A histidine, probably the one that carries phosphate in this family, marks one edge of the site. The target was an HPt domain-containing protein from Bacteroidales, possibly just one domain of it, and the binder was a 66-residue minibinder.

Target sequence: MKTDLSYLVDMTEGNKGLISEMIEIFSTQVNQYRSLMLQFYIEENWDEISHLAHKAKSSVAIMGMKDLAEKLKELELLARDGKDTERYPAMIDDFRNECKIAIAELQDYVSNR

Starting binder: MKIKFTKKQKRRIRRVIYNLLRRARRWKRRGGGSPKAYEILKIVFDFVDDLHEDLEDDEDDEFEDE

The two are predicted to dock like this:
Amino acid sequence: MKTDLSYLVDMTEGNKGLISEMIEIFSTQVNQYRSLMLQFYIEENWDEISHLAHKAKSSVAIMGMKDLAEKLKELELLARDGKDTERYPAMIDDFRNECKIAIAELQDYVSNR
Amino acid sequence: MKIKFTKKQKRRIRRVIYNLLRRARRWKRRGGGSPKAYEILKIVFDFVDDLHEDLEDDEDDEFEDE
């Protein structure tokens, strides 16, 4: 559920300015990915959900969220085959909620006194 | 139906891509062959590839500013 700060710190060499920029991009991505996934779910467009899950996977991976990346890989594969579609709303909600927690943790790190 | 970024957000994205790739190139040039360095390089390149896809959808930057 939490980010692995060691990976993010290693990638950025501890540059809090760069981390702050990445958080802003991530927050935008999460909001748009979630909104689009829910829209495509209503449209029963599983292929587009699969494509969005793939992109979300790379975004959470760079933020150090390896467990969430594996969950998004599962969503990507399920949606590619149109399987277990009744699970998608909960999986999309879990994605958004975990990212919200991660964003708060990262913002605290950058704003550390 | 695609992810949209403002011009300010696109500048931020390009700045982040540049900085991540610069750091990745430095690690690669220094011969940092540790398993962790390799994993970091893969994560960075995958993320950059996905961001490039999103930026290319705005090729037709219909509006102004510079």
């Amino acid at each position: 559920m939490k980010t692995d700060l060691s990976y993010l710190v290693d990638m950025t060499e501890g540059n809090k300015g760069l981390i702050s920029e990445m958080i802003e991009i991530f927050s935008t991505q999460v909001n748009q990915y979630r909104s689009l996934m829910l829209q495509f779910y209503i449209e029963e467009n599983w292929d587009e959900i699969s494509h969005l899950a793939h992109k979300a996977k790379s975004s959470v991976a760079i933020m150090g969220m390896k467990d969430l990346a594996e969950k998004l890989k599962e969503l990507e594969l399920l949606a590619r085959d149109g399987k277990d579609t009744e699970r998608y709303p909960a999986m999309i909600d879990d994605f958004r909620n975990e990212c919200k927690i991660a964003i708060a943790e990262l913002q605290d790190y950058v704003s550390n006194r | 139906m695609k992810i949209k970024f403002t011009k300010k957000q696109k500048r931020r994205i390009r700045r982040v891509i540049y900085n991540l790739l610069r750091r990745a190139r430095r690690w690669k040039r220094r011969g940092g062959g540790s398993p962790k360095a390799y994993e970091i390089l893969k994560i960075v390149f995958d993320f950059v590839d996905d961001l490039h896809e999103d930026l290319e959808d705005d090729e037709d930057d219909e509006f102004e500013d510079e």

Every structure and outcome here was a computed prediction, with nothing measured at the bench.

Beyond that histidine, H54, the target offered a greasy stretch around M11, M22, I25 and I62, flanked by acids (D10, E13, E21, E24) and lysines (K55, K66). The binder laid two helices across it, with its N-terminal loop reaching toward target Q32 and Y33. All changes were to the binder, each set made on the best design so far, the working design.

## Design 1: positions 1, 12 and 27

The first changes were M1->L, R12->D and W27->N. In the loop, M1 had rested on target F40. On the first helix, R12 had lain against target E21, E24 and I25, and W27 against target D10 and M11.

Computed binding went down sharply, and the binder could no longer be placed reliably. An aspartate beside glutamates invites repulsion, and asparagine offers little of tryptophan's surface, but neither could be blamed alone.

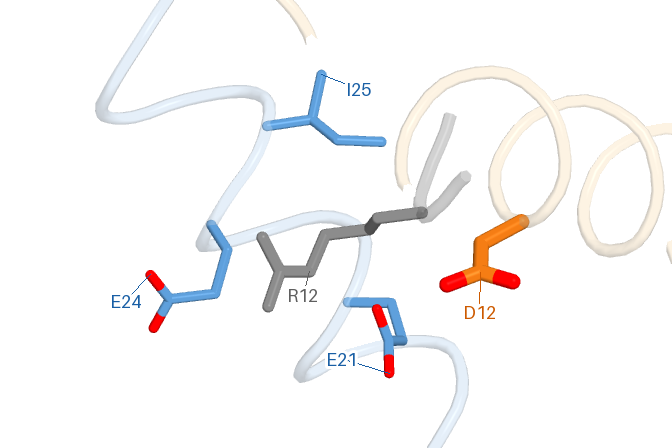
R12->D laid onto the earlier pose near target E21, E24 and I25, with the old side chain gray, the new one orange and target residues blue. These views use one predicted model apiece and draw its polar contacts as dashes; the text counts only contacts that most of the models share.

## Design 2: positions 12, 26 and 44

Next came R12->V, R26->Q and V44->A. R12 had its usual partners, R26 formed a salt bridge with target E13, and V44, on the second helix, only grazed target I62.

The set was predicted to be harmful. V12 kept target E21 and I25 but not E24, Q26 merely brushed E13, and binder L20 came off target M22. Each new side chain was smaller, so the cost may have been cumulative.

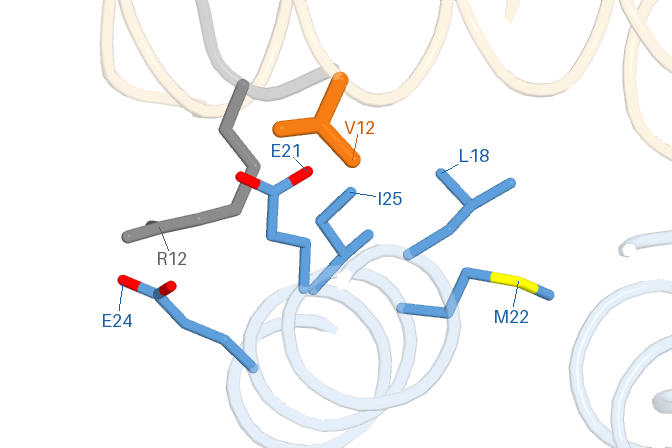
R12->V with target L18, E21, M22, E24 and I25.

## Design 3: position 51

L51->A shortened a second-helix leucine that had made only glancing contact with target I25 and Q29.

This was a predicted loss. A51 had no lasting partner, and contacts shifted elsewhere, with binder E39 losing its hydrogen bond to target Y7. So little direct contact hardly explained the result; perhaps the leucine supported the binder's own fold.

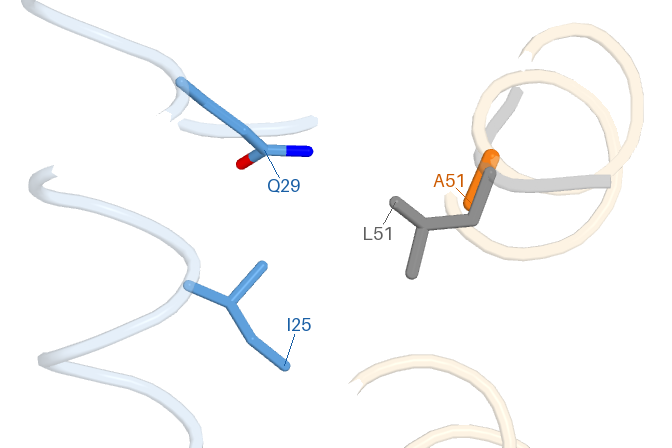
L51->A beside target I25 and Q29.

## Design 4: position 23

R23->L replaced a first-helix arginine that had packed against target T12 and L18, hydrogen-bonded to the T12 backbone and paired with E13.

Computed binding went up, and this became the working design. L23 settled against target T12 and E13. Binder R26 now also packed against E13, W27 gained a hydrogen bond to the target M11 backbone, and F47 reached target S58. A compact, helix-friendly leucine may have let its neighbours seat better, outweighing the lost polar bonds.

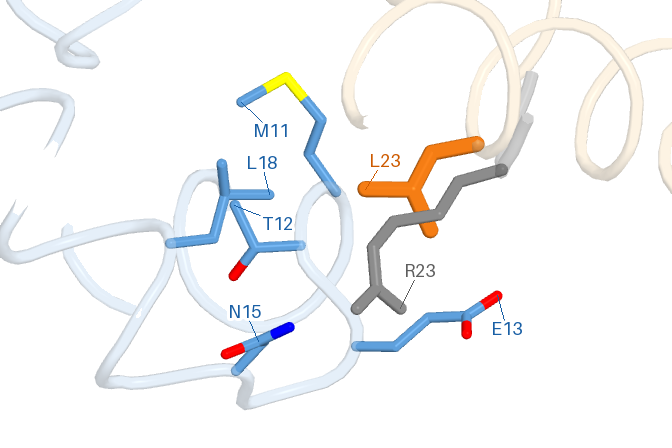
R23->L among target M11, T12, E13, N15 and L18.

## Design 5: positions 3, 47 and 54

This design combined I3->D, F47->T and D54->Y. I3, in the loop, had covered target Q32, Y33 and L36. On the second helix, F47 had met target S58, S59 and I62, while D54 bonded to Y33 and K55.

The predicted loss was large. D3 retained only target Q32 and T47 only I62. Y54 hydrogen-bonded to target Q29 and Y33 but gave up the K55 salt bridge. Stripping away nonpolar surface and a charge pair together probably cost more than the tyrosine returned.

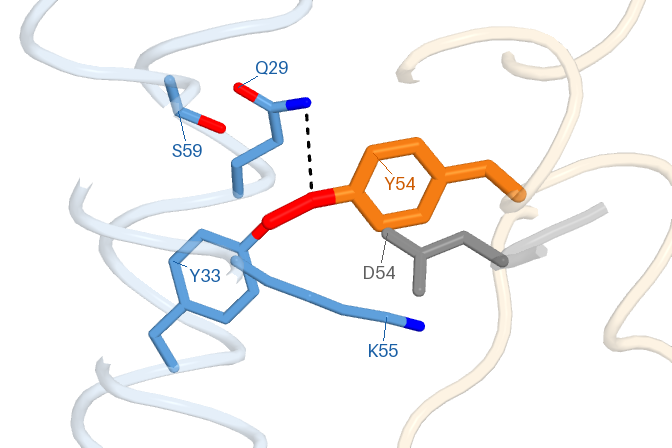
D54->Y with target Q29, Y33, K55 and S59.

## Design 6: position 57

D57->E lengthened a second-helix acid that had scarcely reached target K55.

Computed binding stayed about level, and the change was not kept. E57 did form a salt bridge with K55, but exposed charge pairs often earn little, and binder D54 already served that lysine.

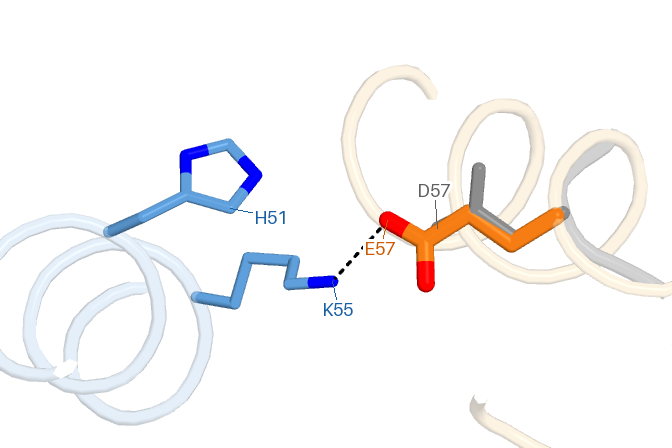
D57->E near target H51 and K55.

## Design 7: positions 4, 15 and 36

K4->N, R15->H and K36->I replaced three basic residues. K4 had bonded through its backbone to target Q32. R15, on the first helix, had paired with target E21, and K36, on the second, with target D10.

Together they were predicted to be very harmful. N4 preserved the backbone bond, but H15 and I36 found no stable partners. Losing the salt bridges to the target's acidic rim was the likeliest cause.

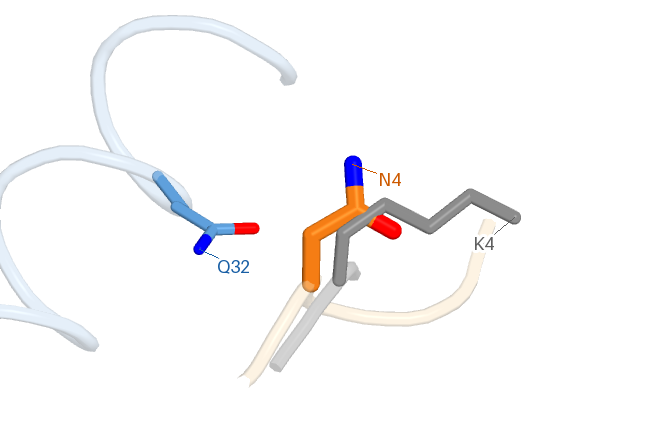
K4->N beside target Q32.

## Design 8: positions 3, 13 and 40

Here the changes were I3->L, I13->T and I40->L. I3 had lain on target Q32, Y33 and L36, I13 (first helix) on target I25, and I40 (second helix) on target M11.

Computed binding fell. L3 traded target L36 for Q29, T13 stayed on I25, and L40 moved from M11 to Y7. Binder W27 also lost its bond to the M11 backbone. A looser grip on M11, or a polar threonine against I25, could have been responsible.

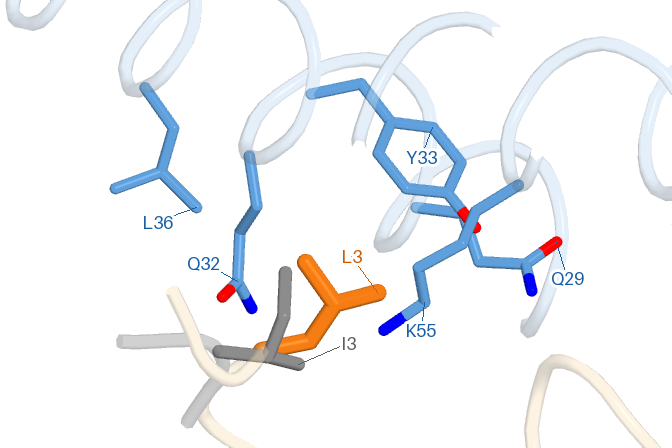
I3->L with target Q29, Q32, Y33, L36 and K55.

## Design 9: positions 3, 43 and 47

I3->V came with I43->D and F47->W. Besides I3's loop contacts, this put at stake the middle of the second helix, where I43 had touched target Y7, A61 and I62, and F47 target S58, S59 and I62.

The result was a predicted gain, and all three changes were carried forward. W47 spread across target M22, I25, Q29, S59, I62 and M63, with hydrogen bonds to Q29 and S59. D43 stayed against target A61 and I62 while bonding to Y7 and pairing with K66. V3 let go of target L36. The indole seemed to fill a partly polar hollow and the aspartate to suit its edge, though their shares could not be separated.

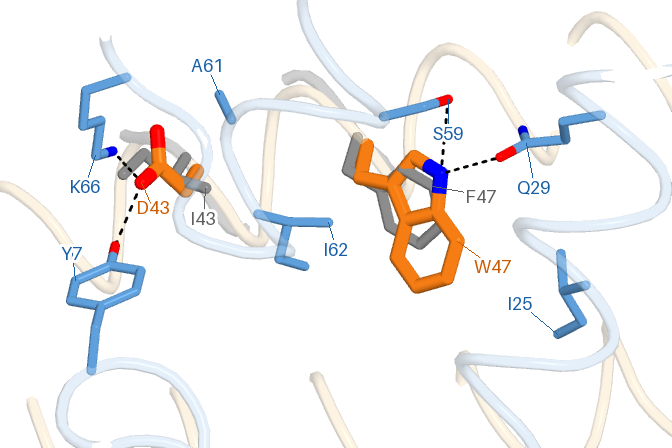
F47->W and I43->D with target Y7, I25, Q29, S59, A61, I62 and K66.

## Design 10: positions 12, 23 and 43

The next set was R12->M, L23->T and D43->Y. R12 by now had a salt bridge to target E21, L23 lay on T12 and E13, and D43 bonded to Y7 and K66.

Computed binding dropped. M12 kept the packing without the charge, T23 shifted from target T12 to M11, and Y43 packed near Y7 but lost both polar links. Binder W27 also left M11. The missing K66 pair and the displaced tryptophan were both plausible causes.

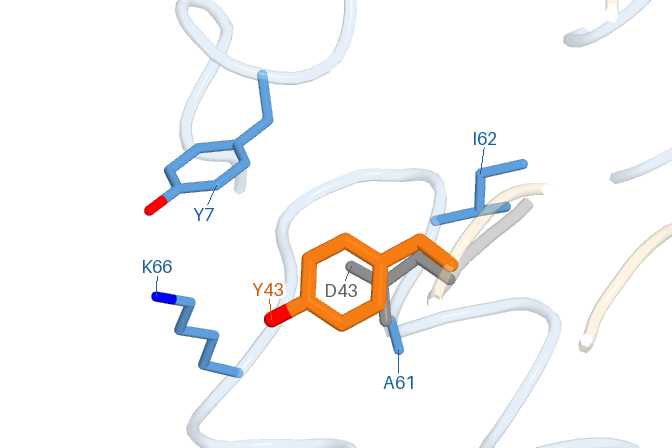
D43->Y among target Y7, A61, I62 and K66.

## Design 11: position 36

K36->R altered the lysine that had packed and paired with target D10.

It was predicted to be harmless, with no advantage that warranted keeping it. R36 held the salt bridge, touched target Y7 and bonded to the S6 backbone. Positive charge near D10 apparently mattered more than which side chain supplied it.

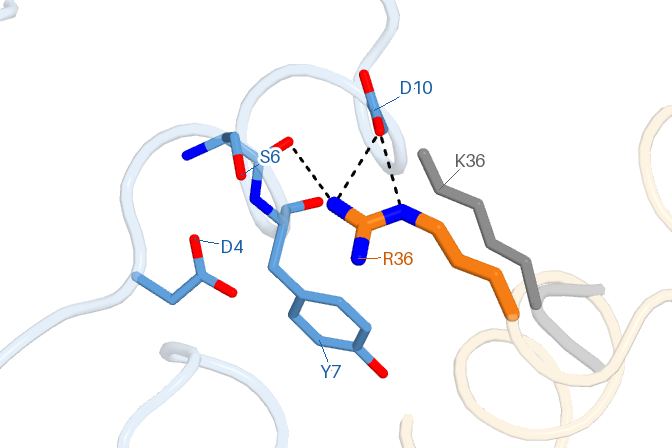
K36->R near target D4, S6, Y7 and D10.

## Design 12: position 12

R12->M was now made alone, removing the arginine that lay along target E21, E24 and I25 and paired with E21.

Computed binding hardly moved, and R12 stayed. M12 covered the same residues, so the salt bridge looked dispensable. That pointed to position 23 or 43 for the loss in design 10.

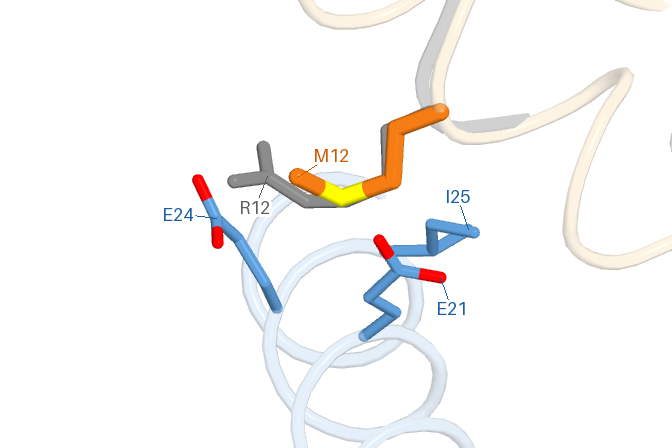
R12->M against target E21, E24 and I25.

## Design 13: positions 5, 13 and 47

F5->M, I13->Y and W47->R followed. F5, in the loop, had rested on target T28, I13 on I25, and W47 in the hollow between M22, Q29 and I62.

A large predicted loss resulted, with no dependable binding pose. Arginine would have put charge into a mostly greasy hollow, and tyrosine may have crowded target I25, but there were no contacts to check either idea against.

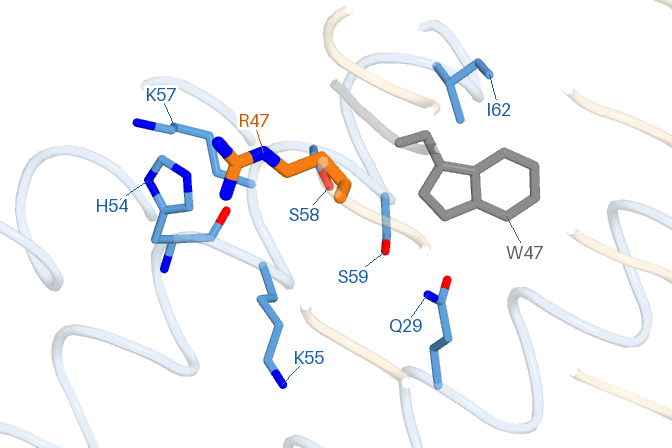
W47->R laid onto the earlier pose, with target Q29, H54, K55, K57, S58, S59 and I62.

## Design 14: positions 4, 23 and 50

This design carried K4->A, L23->I and D50->N. K4 had its backbone bond to target Q32, L23 touched T12 and E13, and D50, on the second helix, leaned on K55 and bonded to S58.

The trio was predicted to be harmless, and the working design stood. A4 kept the backbone bond and I23 lay on target M11 and T12. N50 hydrogen-bonded to target Q29, Y33, K55, S58 and S59. That richer network brought no net benefit, perhaps because such groups bond equally well to water.

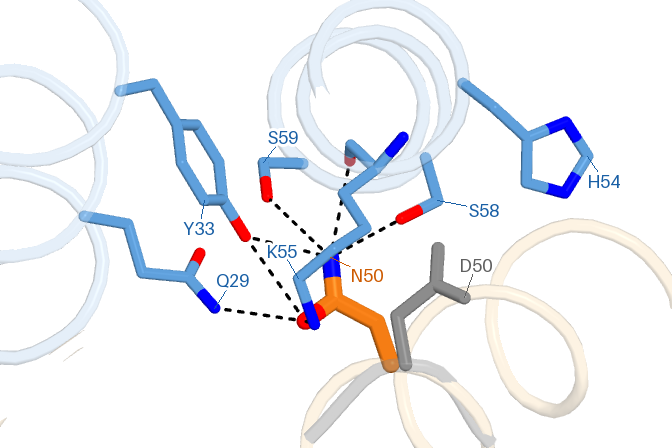
D50->N with target Q29, Y33, H54, K55, S58 and S59.

## Design 15: positions 3, 40 and 57

V3->Q, I40->M and D57->Q were made together. V3 had packed against target Q32 and Y33, I40 against Y7 and M11, and D57 had just brushed K55.

They were predicted to be harmful. Q3 lost target Y33, while M40 added D10 and Q57 stayed marginal. Binder F5 left target T28, and W27 lost its bond to the M11 backbone. As in design 8, positions 3 and 40 may have needed compact, branched side chains.

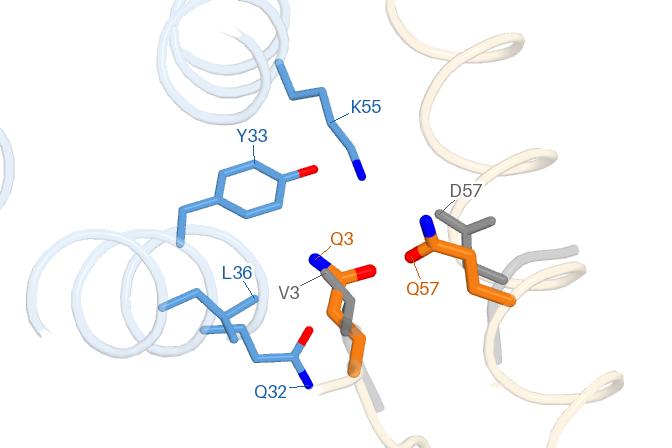
V3->Q and D57->Q near target Q32, Y33, L36 and K55.

## Design 16: positions 4, 44 and 54

K4->R, V44->I and D54->E were all conservative. K4 had bonded to target Q32, V44 now touched M11, and D54 linked Y33 and K55.

Computed binding rose, making this the working design. R4 and I44 kept their predecessors' contacts. E54 held both old links, packed against target Y33 and added a hydrogen bond to Q29, although binder E53 lost its pairing with K55. The longer acid was the most visible explanation, but was never tested alone.

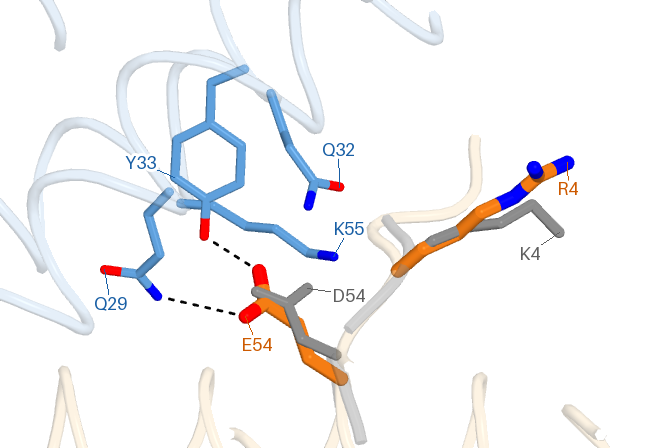
D54->E and K4->R with target Q29, Q32, Y33 and K55.

## Design 17: positions 2, 12 and 26

K2->S accompanied R12->V and R26->E. K2, in the loop, had skimmed target Q32 and L36, R12 had lain on E21, E24 and I25, and R26 had paired with E13.

Computed binding was essentially unchanged, and none was kept. S2 remained peripheral, V12 retained the packing, and E26 had no steady partner. Neither salt bridge seemed essential here, so design 2 may have suffered from V44->A or from its different background.

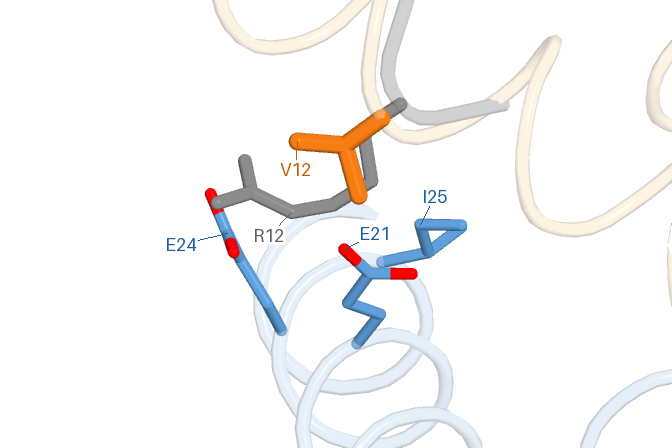
R12->V beside target E21, E24 and I25.

## Design 18: positions 2, 4 and 20

K2->S returned with R4->L and L20->Q. K2 had been peripheral, R4 had bonded through its backbone to target Q32, and L20, on the first helix, had packed against target M22.

Computed binding fell steeply, leaving no trustworthy pose. Since serine at 2 and alanine at 4 had been tolerated in other sets, suspicion fell on the polar glutamine facing greasy M22.

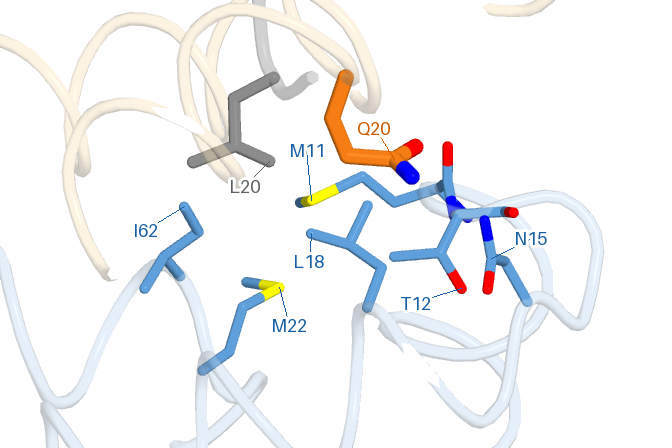
L20->Q laid onto the earlier pose, with target M11, T12, N15, L18, M22 and I62.

## What the target wants

The best overall was design 16, with a confidently modelled interface and a large predicted gain over the start. It carried I3->V, K4->R, R23->L, I43->D, V44->I, F47->W and D54->E.

Final binder: MKVRFTKKQKRRIRRVIYNLLRLARRWKRRGGGSPKAYEILKDIFDWVDDLHEELEDDEDDEFEDE

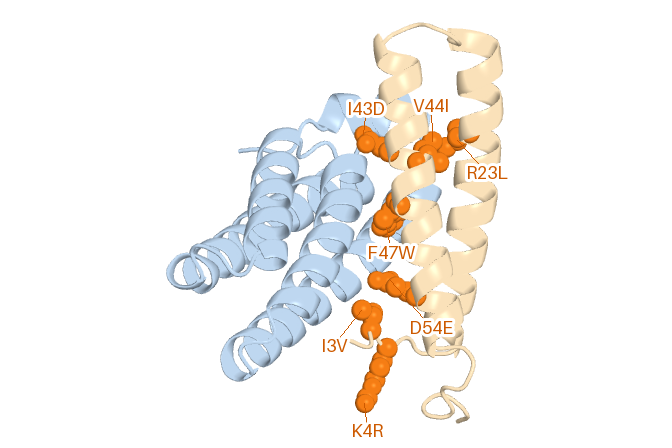
The final complex, target pale blue and binder pale orange, with side chains that differ from the start as orange spheres.

The predictions favored a nonpolar centre: tryptophan at binder position 47, between target M22, I25 and I62, supported by L20 on M22, I13 on I25, and W27, I40 and I44 on M11. They also favored leucine or isoleucine at 23 and a small branched hydrophobe at 3.

Around the rim, they favored acids at binder 43 and 54, each meeting a target tyrosine and lysine, and basic residues at 15 and 36, facing target E21 and D10. Positions 2, 4, 12 and 26 looked more forgiving, and extra polar bonds from 36, 50 or 57 brought no predicted gain.

The predictions argued against trimming L51 to alanine, putting small or charged residues at 47, making 13 or 20 polar, or placing an acid at 12. Only the first was tested alone, so the rest remain inferences from combined changes.